Changing a minibinder against a Pseudomonas mannose-6-phosphate isomerase

The target was a cupin superfamily mannose-6-phosphate isomerase from Pseudomonas, possibly a single domain of it.

Target sequence: MPGRVHTHDKHVDSRILLGTLTNLQYAVSEVETGAWPLYEAHYHGDRYLKQTTNLLRKTSTRVDLSAGEPARMLAGDSYRIERHTFHEAVPLPGLTTCTLVCMHSPAPGSIKVVGVDGYPDVLSFERSEHPGHLFLRHI

Starting binder: DLDFVVAFDLGDDALRPPADSKARARRSSARLRNPALRRAVQETAEEWFAAYPGDEVRFVLIIFRRRR

Predicted structure:
């Protein structure tokens, strides 16, 4: 699902503590005729100060997505998302799912989000928000 | 019909020592009223700190609640 597919600038280990989660990892092709716009997350300001301006900026890059095999995770399961790998986490409807995520081993590169046409070139978000959720909430 | 309810950033600073990140995980897990869930958070954090000594680590507790 575009809008929820994104990368991290660190490796991500995730463990399901409650509920059920499906992880989808994507092969992403950067092609001029790609179906989806690509956005980058830009974090500004001092991390220790509460005043930050965080922006999701549309790039000139378009992408096509090819989902890998879904990986269904149960409580007690762990999985890893390698840094800069496009993925999406899908909770099971009707349950509360709780995960602990460990981000580690940073590397250069921006955090990317697969967007949807019809949204602004620049979207603002709060530090506590996942930037991909802007495409699910924007009016 | 939200897929994502809340994320608690348990350790956001790549410059902080691992002990600070562990303390943050413990403080954020105190919001969890279920003692077994709190223990699972703390035990998992300890396991991962042991796995990545000297690395910048950041813990995030994510709660998803989806009606459909």
């Amino acid at each position: 699902m575009p809008g929820r597919v994104h990368t991290h600038d660190k490796h991500v280990d995730s463990r399901i503590l409650l509920g059920t989660l499906t992880n989808l990892q994507y092969a992403v092709s950067e092609v001029e005729t790609g179906a989806w716009p690509l956005y980058e997350a830009h974090y500004h300001g001092d991390r220790y100060l509460k005043q930050t301006t965080n922006l999701l900026r549309k790039t000139s890059t378009r992408v096509d997505l090819s989902a890998g095999e879904p990986a269904r995770m149960l409580a007690g399961d762990s999985y890893r998302i390698e840094r800069h790998t496009f993925h999406e986490a899908v909770p099971l409807p009707g349950l509360t799912t709780c995960t602990l995520v460990c981000m580690h081993s940073p590397a250069p590169g921006s955090i990317k989000v697969v967007g949807v046409d019809g949204y602004p070139d620049v979207l603002s978000f709060e530090r506590s928000e996942h930037p991909g959720h802007l495409f699910l909430r924007h009016i | 019909d939200l897929d994502f309810v809340v994320a608690f950033d348990l350790g956001d600073d790549a410059l902080r020592p691992p002990a600070d990140s562990k303390a943050r995980a413990r403080r954020s897990s105190a919001r969890l009223r279920n003692p077994a869930l709190r223990r699972a958070v703390q035990e998992t954090a300890e396991e991962w700190f042991a796995a990545y000594p000297g690395d910048e680590v950041r813990f995030v507790l994510i709660i998803f609640r989806r009606r459909r």

All structures and binding effects described here were predicted by computer, not measured in a laboratory.

The first mutant combined p.Leu10His, p.Tyr52Phe, p.Arg58Leu and p.Phe64Lys, and predicted affinity fell. Without its hydroxyl, binder loop residue 52 stopped hydrogen bonding to target Asp13, Arg80 and His104, a plausible cost. On the binder's second strand, Leu58 added contact with target Met103, while Lys64 lost target Leu21. The starting design remained the current lead.

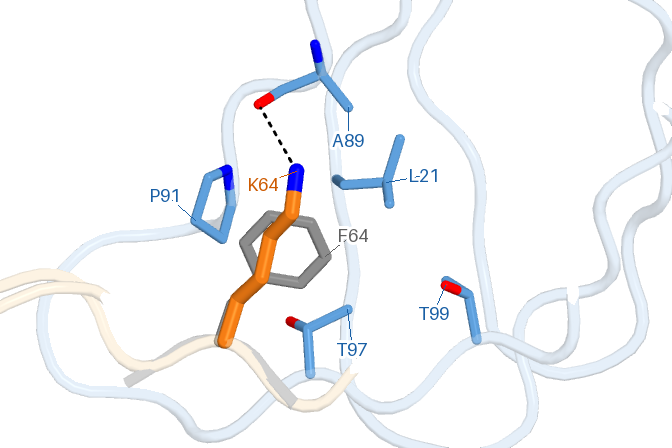
The binder's p.Phe64Lys near target Leu21, Pro91 and Thr97, with the old side chain gray, the new one orange and target residues blue. These views use one predicted model apiece and draw its polar contacts as dashes; only those that persist from model to model count as bonds in the text.

With p.Val60Ile and p.Phe64Ala, both on the second strand, predicted affinity rose. The longer Ile60 reached target Met103. Ala64 gave up the ring's contacts with target Leu21, Pro91 and Thr97 but kept the backbone hydrogen bond to Thr97, so the ring seemed dispensable. This became the current lead.

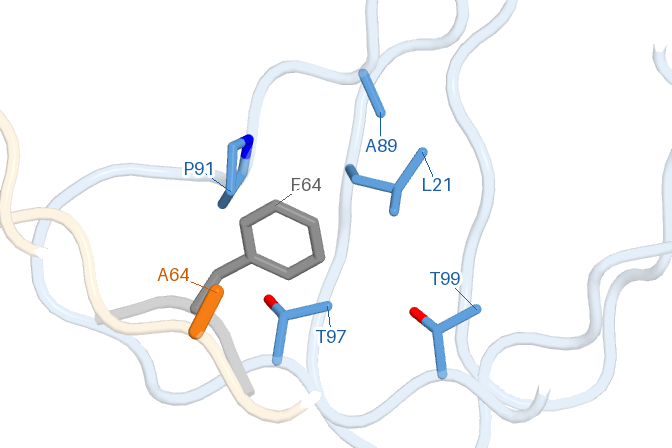
p.Phe64Ala near target Leu21, Pro91 and Thr97.

The pair p.Glu47Ile and p.Arg68Leu was predicted to impair binding and was dropped. On the binder's second helix, Glu47 lost its salt bridge to target Arg15, and Thr44 its hydrogen bond to the same arginine. That probably outweighed the terminal Leu68 settling against target Pro93 and Gly94.

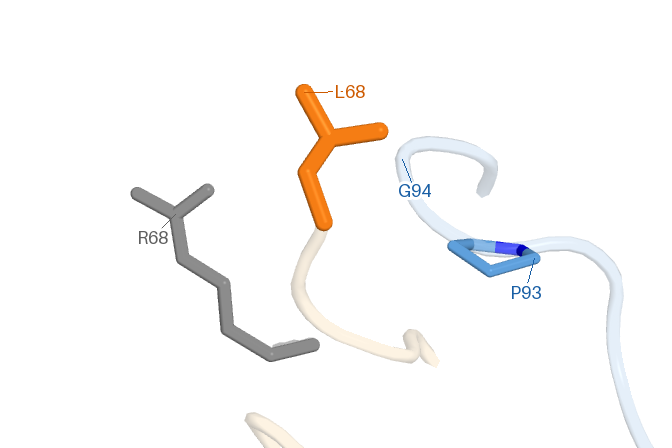
p.Arg68Leu beside target Pro93 and Gly94.

Combining p.Asp12Val, p.Glu47Arg and p.Leu61Phe gave a predicted loss. Binder Arg47 replaced the salt bridge with a positive charge beside target Arg15, a likely repulsion. Phe61, on the second strand, additionally reached target Leu17, but the mutant was discarded.

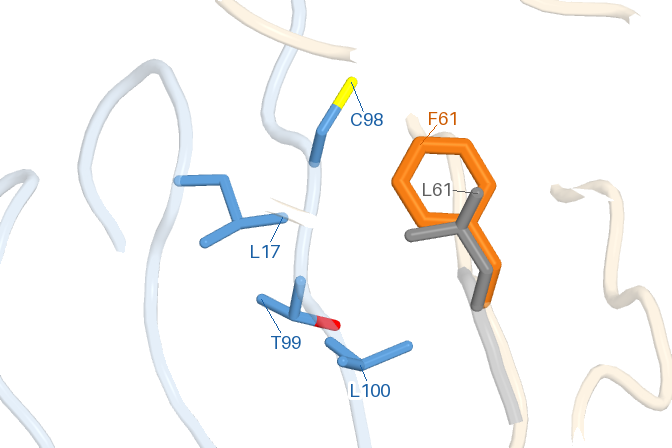
p.Leu61Phe with target Leu17, Cys98 and Leu100.

For p.Asp12Glu, p.Arg58Met, p.Ile60Ala and p.Ile62Val, predicted affinity held steady and the current lead stayed. Met58 removed a positive charge near target Lys10 and Arg127, while the smaller Ala60 and Val62 lost touch with target Met103 and Val101, respectively. All kept their backbone hydrogen bonds, which may have mattered more than these side chains.

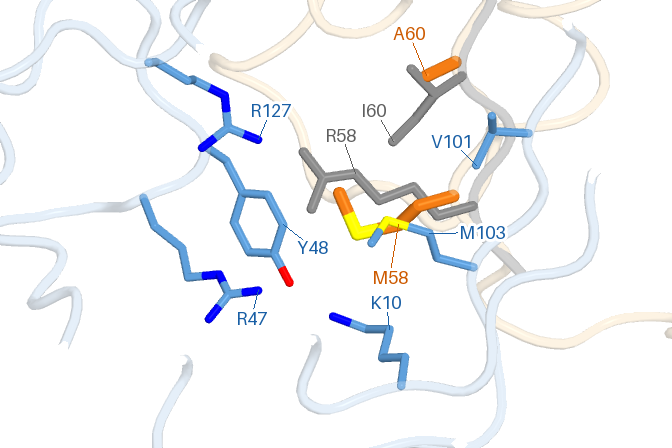
p.Arg58Met and p.Ile60Ala near target Lys10, Val101, Met103 and Arg127.

A mutant carrying p.Ala40Val and p.Arg58Ile was predicted to impair binding and was set aside. Helix residue 40 still only grazed target Leu17. Ile58 removed the charge and kept the backbone bond, as methionine had. Binder Tyr52 lost its close fit against target Asp13, but that had also happened in the previous mutant, so the contacts left this result unexplained.

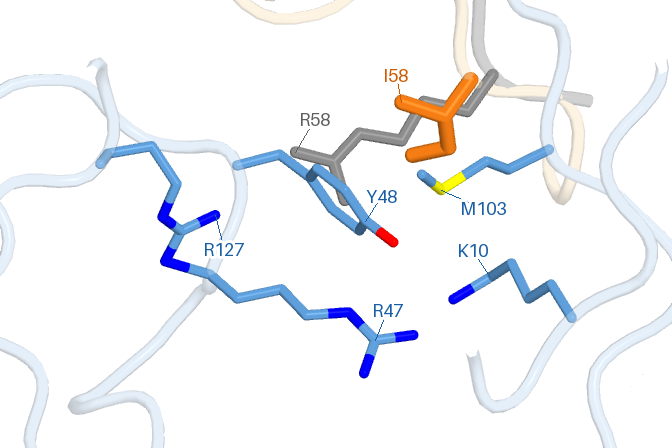
p.Arg58Ile near target Lys10, Met103 and Arg127.

Predicted affinity fell with p.Glu56Phe and p.Val57Thr, in the loop before the second strand. Phe56 met target Pro106, but binder Val41 lost target Leu100 and binder Tyr52 lost its hydrogen bond to target His104. The new contact may have unsettled older ones, and neither change was kept.

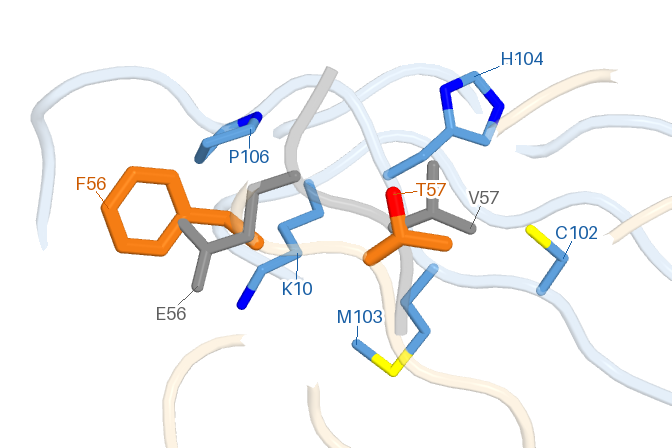
p.Glu56Phe and p.Val57Thr near target His104 and Pro106.

Together, p.Tyr52Asn, p.Ile62Thr, p.Ile63Leu and p.Arg67Ala produced a predicted loss and were not adopted. Asn52 was probably too short to replace tyrosine, losing the hydrogen bonds to target Asp13, Arg80 and His104 and the ring contact with Cys102. On the strand, Thr62 traded contact with target Val101 for an extra hydrogen bond to target Thr99, and Leu63 met target Cys98.

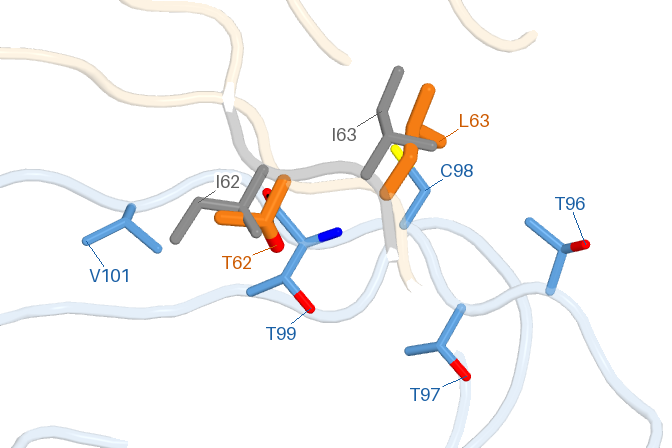
p.Ile62Thr and p.Ile63Leu facing target Cys98, Thr99 and Val101.

The changes p.Phe8His, p.Leu10Ile and p.Leu15Tyr left predicted affinity about level. In the loop after the binder's first strand, Ile10 gained target Leu100 while residue 15 lost target Tyr48, perhaps an even trade. Residue 8 had no stable contact either way. The current lead stood.

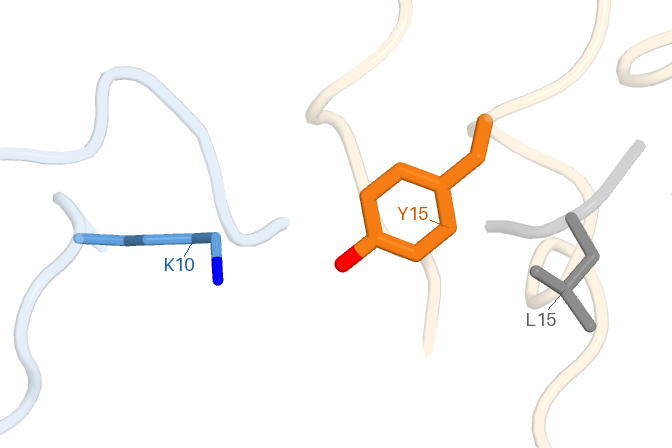
p.Leu15Tyr near target Lys10, with the old binder overlaid on the new pose.

Next came p.Phe4Asn, p.Phe8Glu, p.Asp12Glu and p.Leu37Tyr, and predicted affinity fell. Of these, only helix residue 37 touched the target: leucine had rested against target Leu17 and Cys98, whereas the bulkier tyrosine met Leu18. Binder Thr44 and Tyr52 lost hydrogen bonds to target Arg15 and Arg80, respectively, suggesting a disturbed helix. The mutant was dropped.

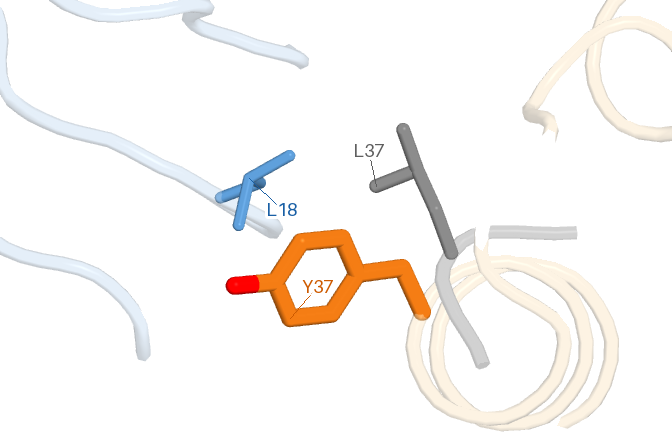
p.Leu37Tyr beside target Leu18, with the old binder overlaid on the new pose.

In the same helix, p.Leu37Ile and p.Val41Tyr made little predicted difference and were not retained. Ile37 kept target Cys98 while trading Leu17 for Leu18, and Tyr41 preserved valine's contacts with target Leu17 and Leu100. Binder Tyr52 lost its hydrogen bonds to target Arg80 and His104, so those could evidently go without a net predicted loss.

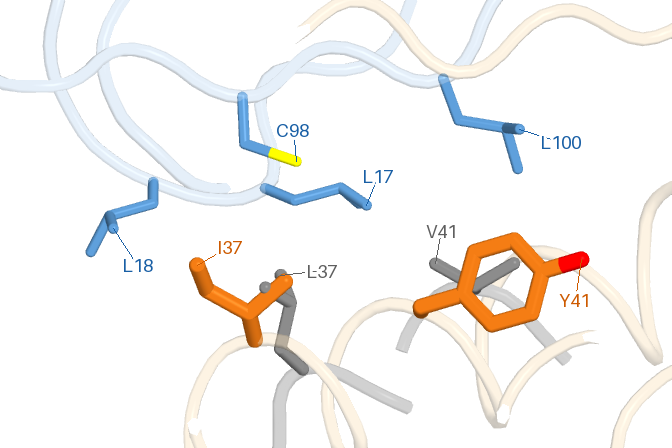
p.Leu37Ile and p.Val41Tyr with target Leu17, Leu18, Cys98 and Leu100.

The set p.Asp12Tyr, p.Leu32Ile, p.Ile62Thr and p.Ile63Leu was predicted to improve binding and became the current lead. In the binder's loops, Tyr12 hydrogen bonded to target Glu129 and Ile32 reached target Leu136. Thr62 bonded to target Thr99, Leu63 nestled against target Cys98, Phe135 and Ile139, and binder Val6 and Phe8 also engaged Phe135. This broader hydrophobic patch probably helped. The two strand changes had earlier accompanied p.Tyr52Asn in a predicted loss, showing how a combination can obscure its parts.

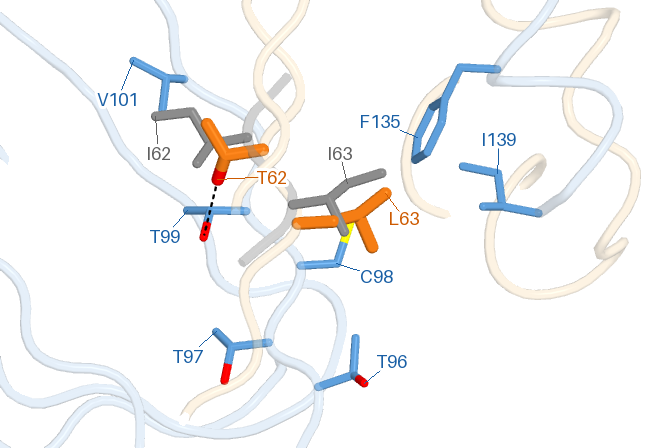
p.Ile62Thr and p.Ile63Leu with target Cys98, Thr99, Phe135 and Ile139.

Adding p.Arg16Gln, p.Ala25Val and p.Arg31Glu brought a predicted gain, and all were carried forward. Loop residue Gln16 and first-helix Val25 made no lasting target contact, and Glu31, in that helix, loosened arginine's contact with target His133. Binder Phe59 gained target Leu100 as binder Val41 lost it. The contacts offered no clear explanation.

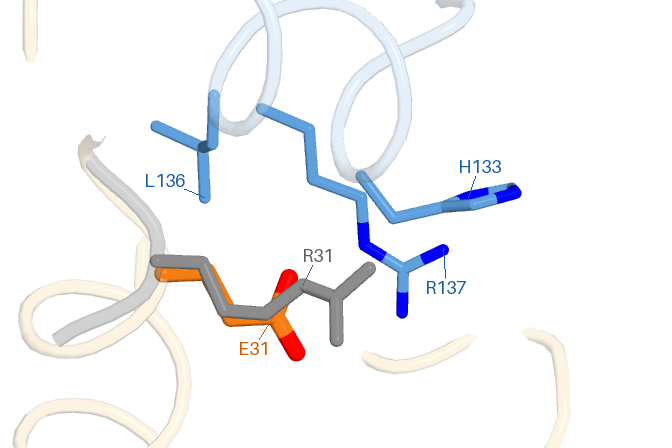
p.Arg31Glu near target His133, Leu136 and Arg137.

With p.Trp48Asn, p.Phe59Arg, p.Arg66Lys and p.Arg67Gln, predicted affinity fell sharply, and the binder could no longer be placed reliably. Trp48 on the helix had covered target Asp13, Ser14, Arg15, Leu100 and Cys102, and Phe59 on the strand had shared the last two. Making both polar probably dismantled the hydrophobic center, although binder Arg66 had also held target Val90, Pro91 and Pro93. The current lead was kept.

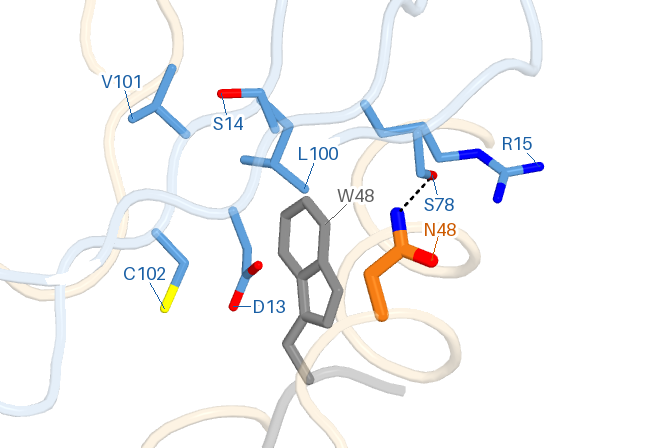
p.Trp48Asn with target Asp13, Arg15, Leu100 and Cys102.

Predicted affinity scarcely moved with p.Val6Leu, p.Ala7Ser and p.Arg67Ala, which were not kept. On the first strand, Leu6 touched target Phe135 as valine had, and Ser7 found no stable partner. Loop residue 67 stayed marginal, so little had been exchanged.

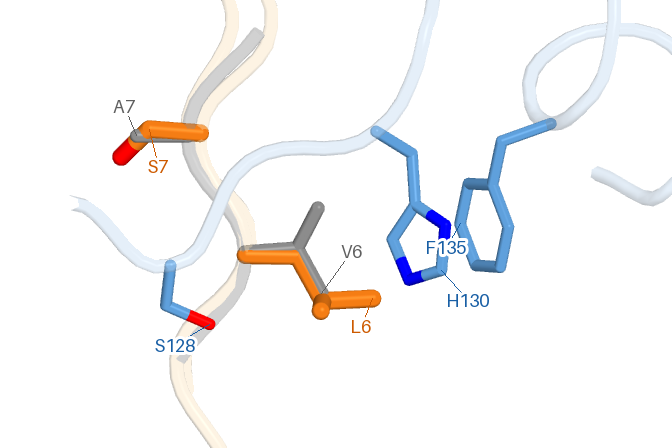
p.Val6Leu and p.Ala7Ser near target His130 and Phe135.

The mutant with p.Glu31Asn and p.Arg66Gln showed no clear predicted change and was passed over. Asn31 gained contact with target His133 and a backbone bond to Arg137. At the second strand's end, Gln66 removed a positive charge near target Arg4 but lost target Val90 and a hydrogen bond to Pro91. These effects may have cancelled.

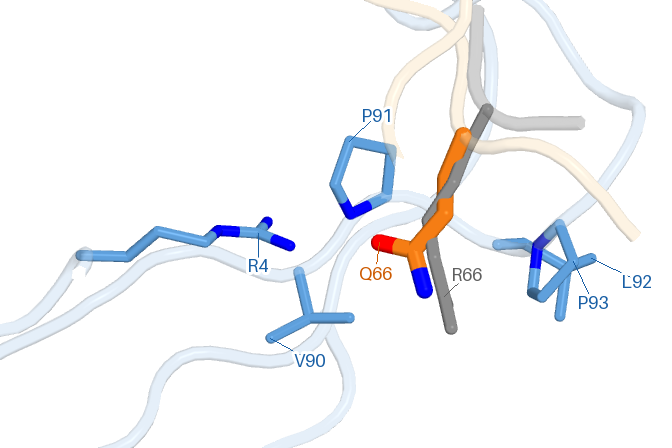
p.Arg66Gln near target Arg4, Val90, Pro91 and Pro93.

Pairing p.Ala7Ser with p.Glu31Arg left predicted affinity much the same, and the current lead stayed. Ser7 only brushed target Glu129 and His130, and Arg31 target Leu136. Tolerance of the restored arginine suggested that the charge at binder position 31 had not driven the earlier predicted gain.

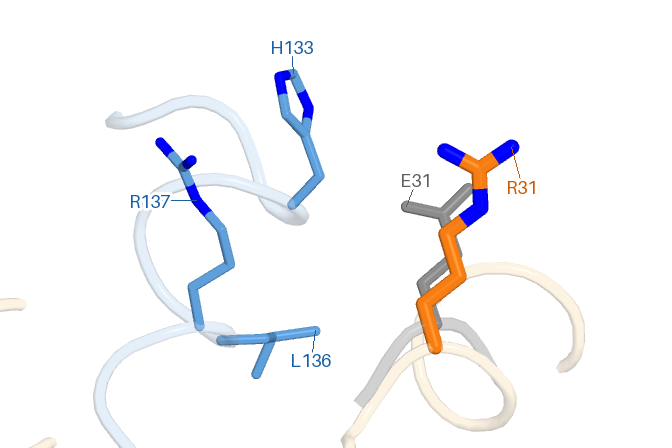
p.Glu31Arg near target His133, Leu136 and Arg137.

Combining p.Phe8Tyr, p.Glu31Ser, p.Leu61Val and p.Ala64Pro caused a large predicted loss. Proline has no backbone amide hydrogen, and residue 64 lost its bond to target Thr97. The shorter Val61 lost target Leu100, and Tyr8 left target Gly132, Phe135 and Leu136. The binder shifted, plausibly because both strand pairing and hydrophobic contacts had suffered, and the mutant was discarded.

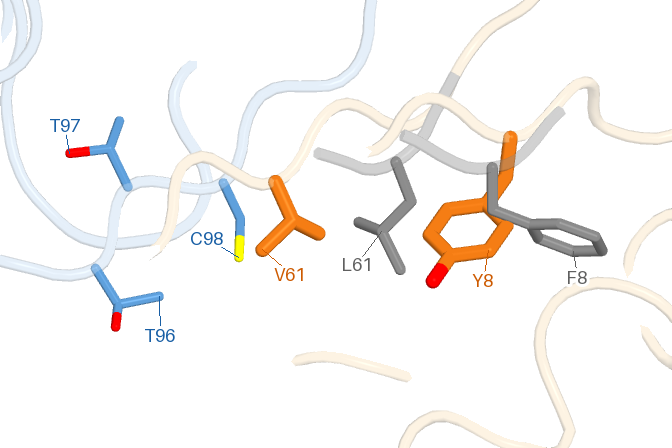
p.Leu61Val and p.Phe8Tyr with target Thr96, Thr97 and Cys98, the old binder overlaid on the new pose.

The best design, with a confidently modelled interface and far higher predicted affinity than the start, carried p.Asp12Tyr, p.Arg16Gln, p.Ala25Val, p.Arg31Glu, p.Leu32Ile, p.Val60Ile, p.Ile62Thr, p.Ile63Leu and p.Phe64Ala.

Final binder: DLDFVVAFDLGYDALQPPADSKARVRRSSAEIRNPALRRAVQETAEEWFAAYPGDEVRFILTLARRRR

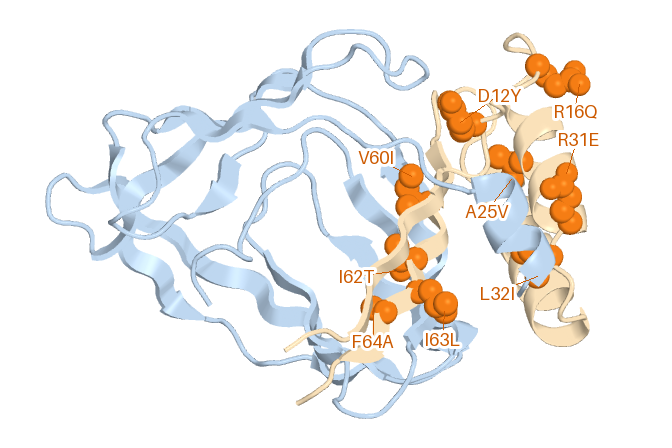
The final complex, target pale blue and binder pale orange, with side chains that differ from the start as orange spheres.

Overall, the predictions favored a binder strand paired through residues 58, 60, 62 and 64 with target Met103, Val101, Thr99 and Thr97, where several smaller side chains were tolerated. They favored aromatic Trp48 and Phe59 and aliphatic Leu61 over the target surface around Leu100, an acid at 47 facing target Arg15, and tyrosine at 52 reaching target Asp13, Arg80 and His104. Hydrophobic residues at binder positions 6, 8, 32, 37 and 63 suited the patch formed by target Cys98, Phe135, Leu136 and Ile139. The changes to avoid, each seen only in combination with others, were polar replacements at 48 and 59, proline at 64, and loss of the acid at 47 or the tyrosine at 52.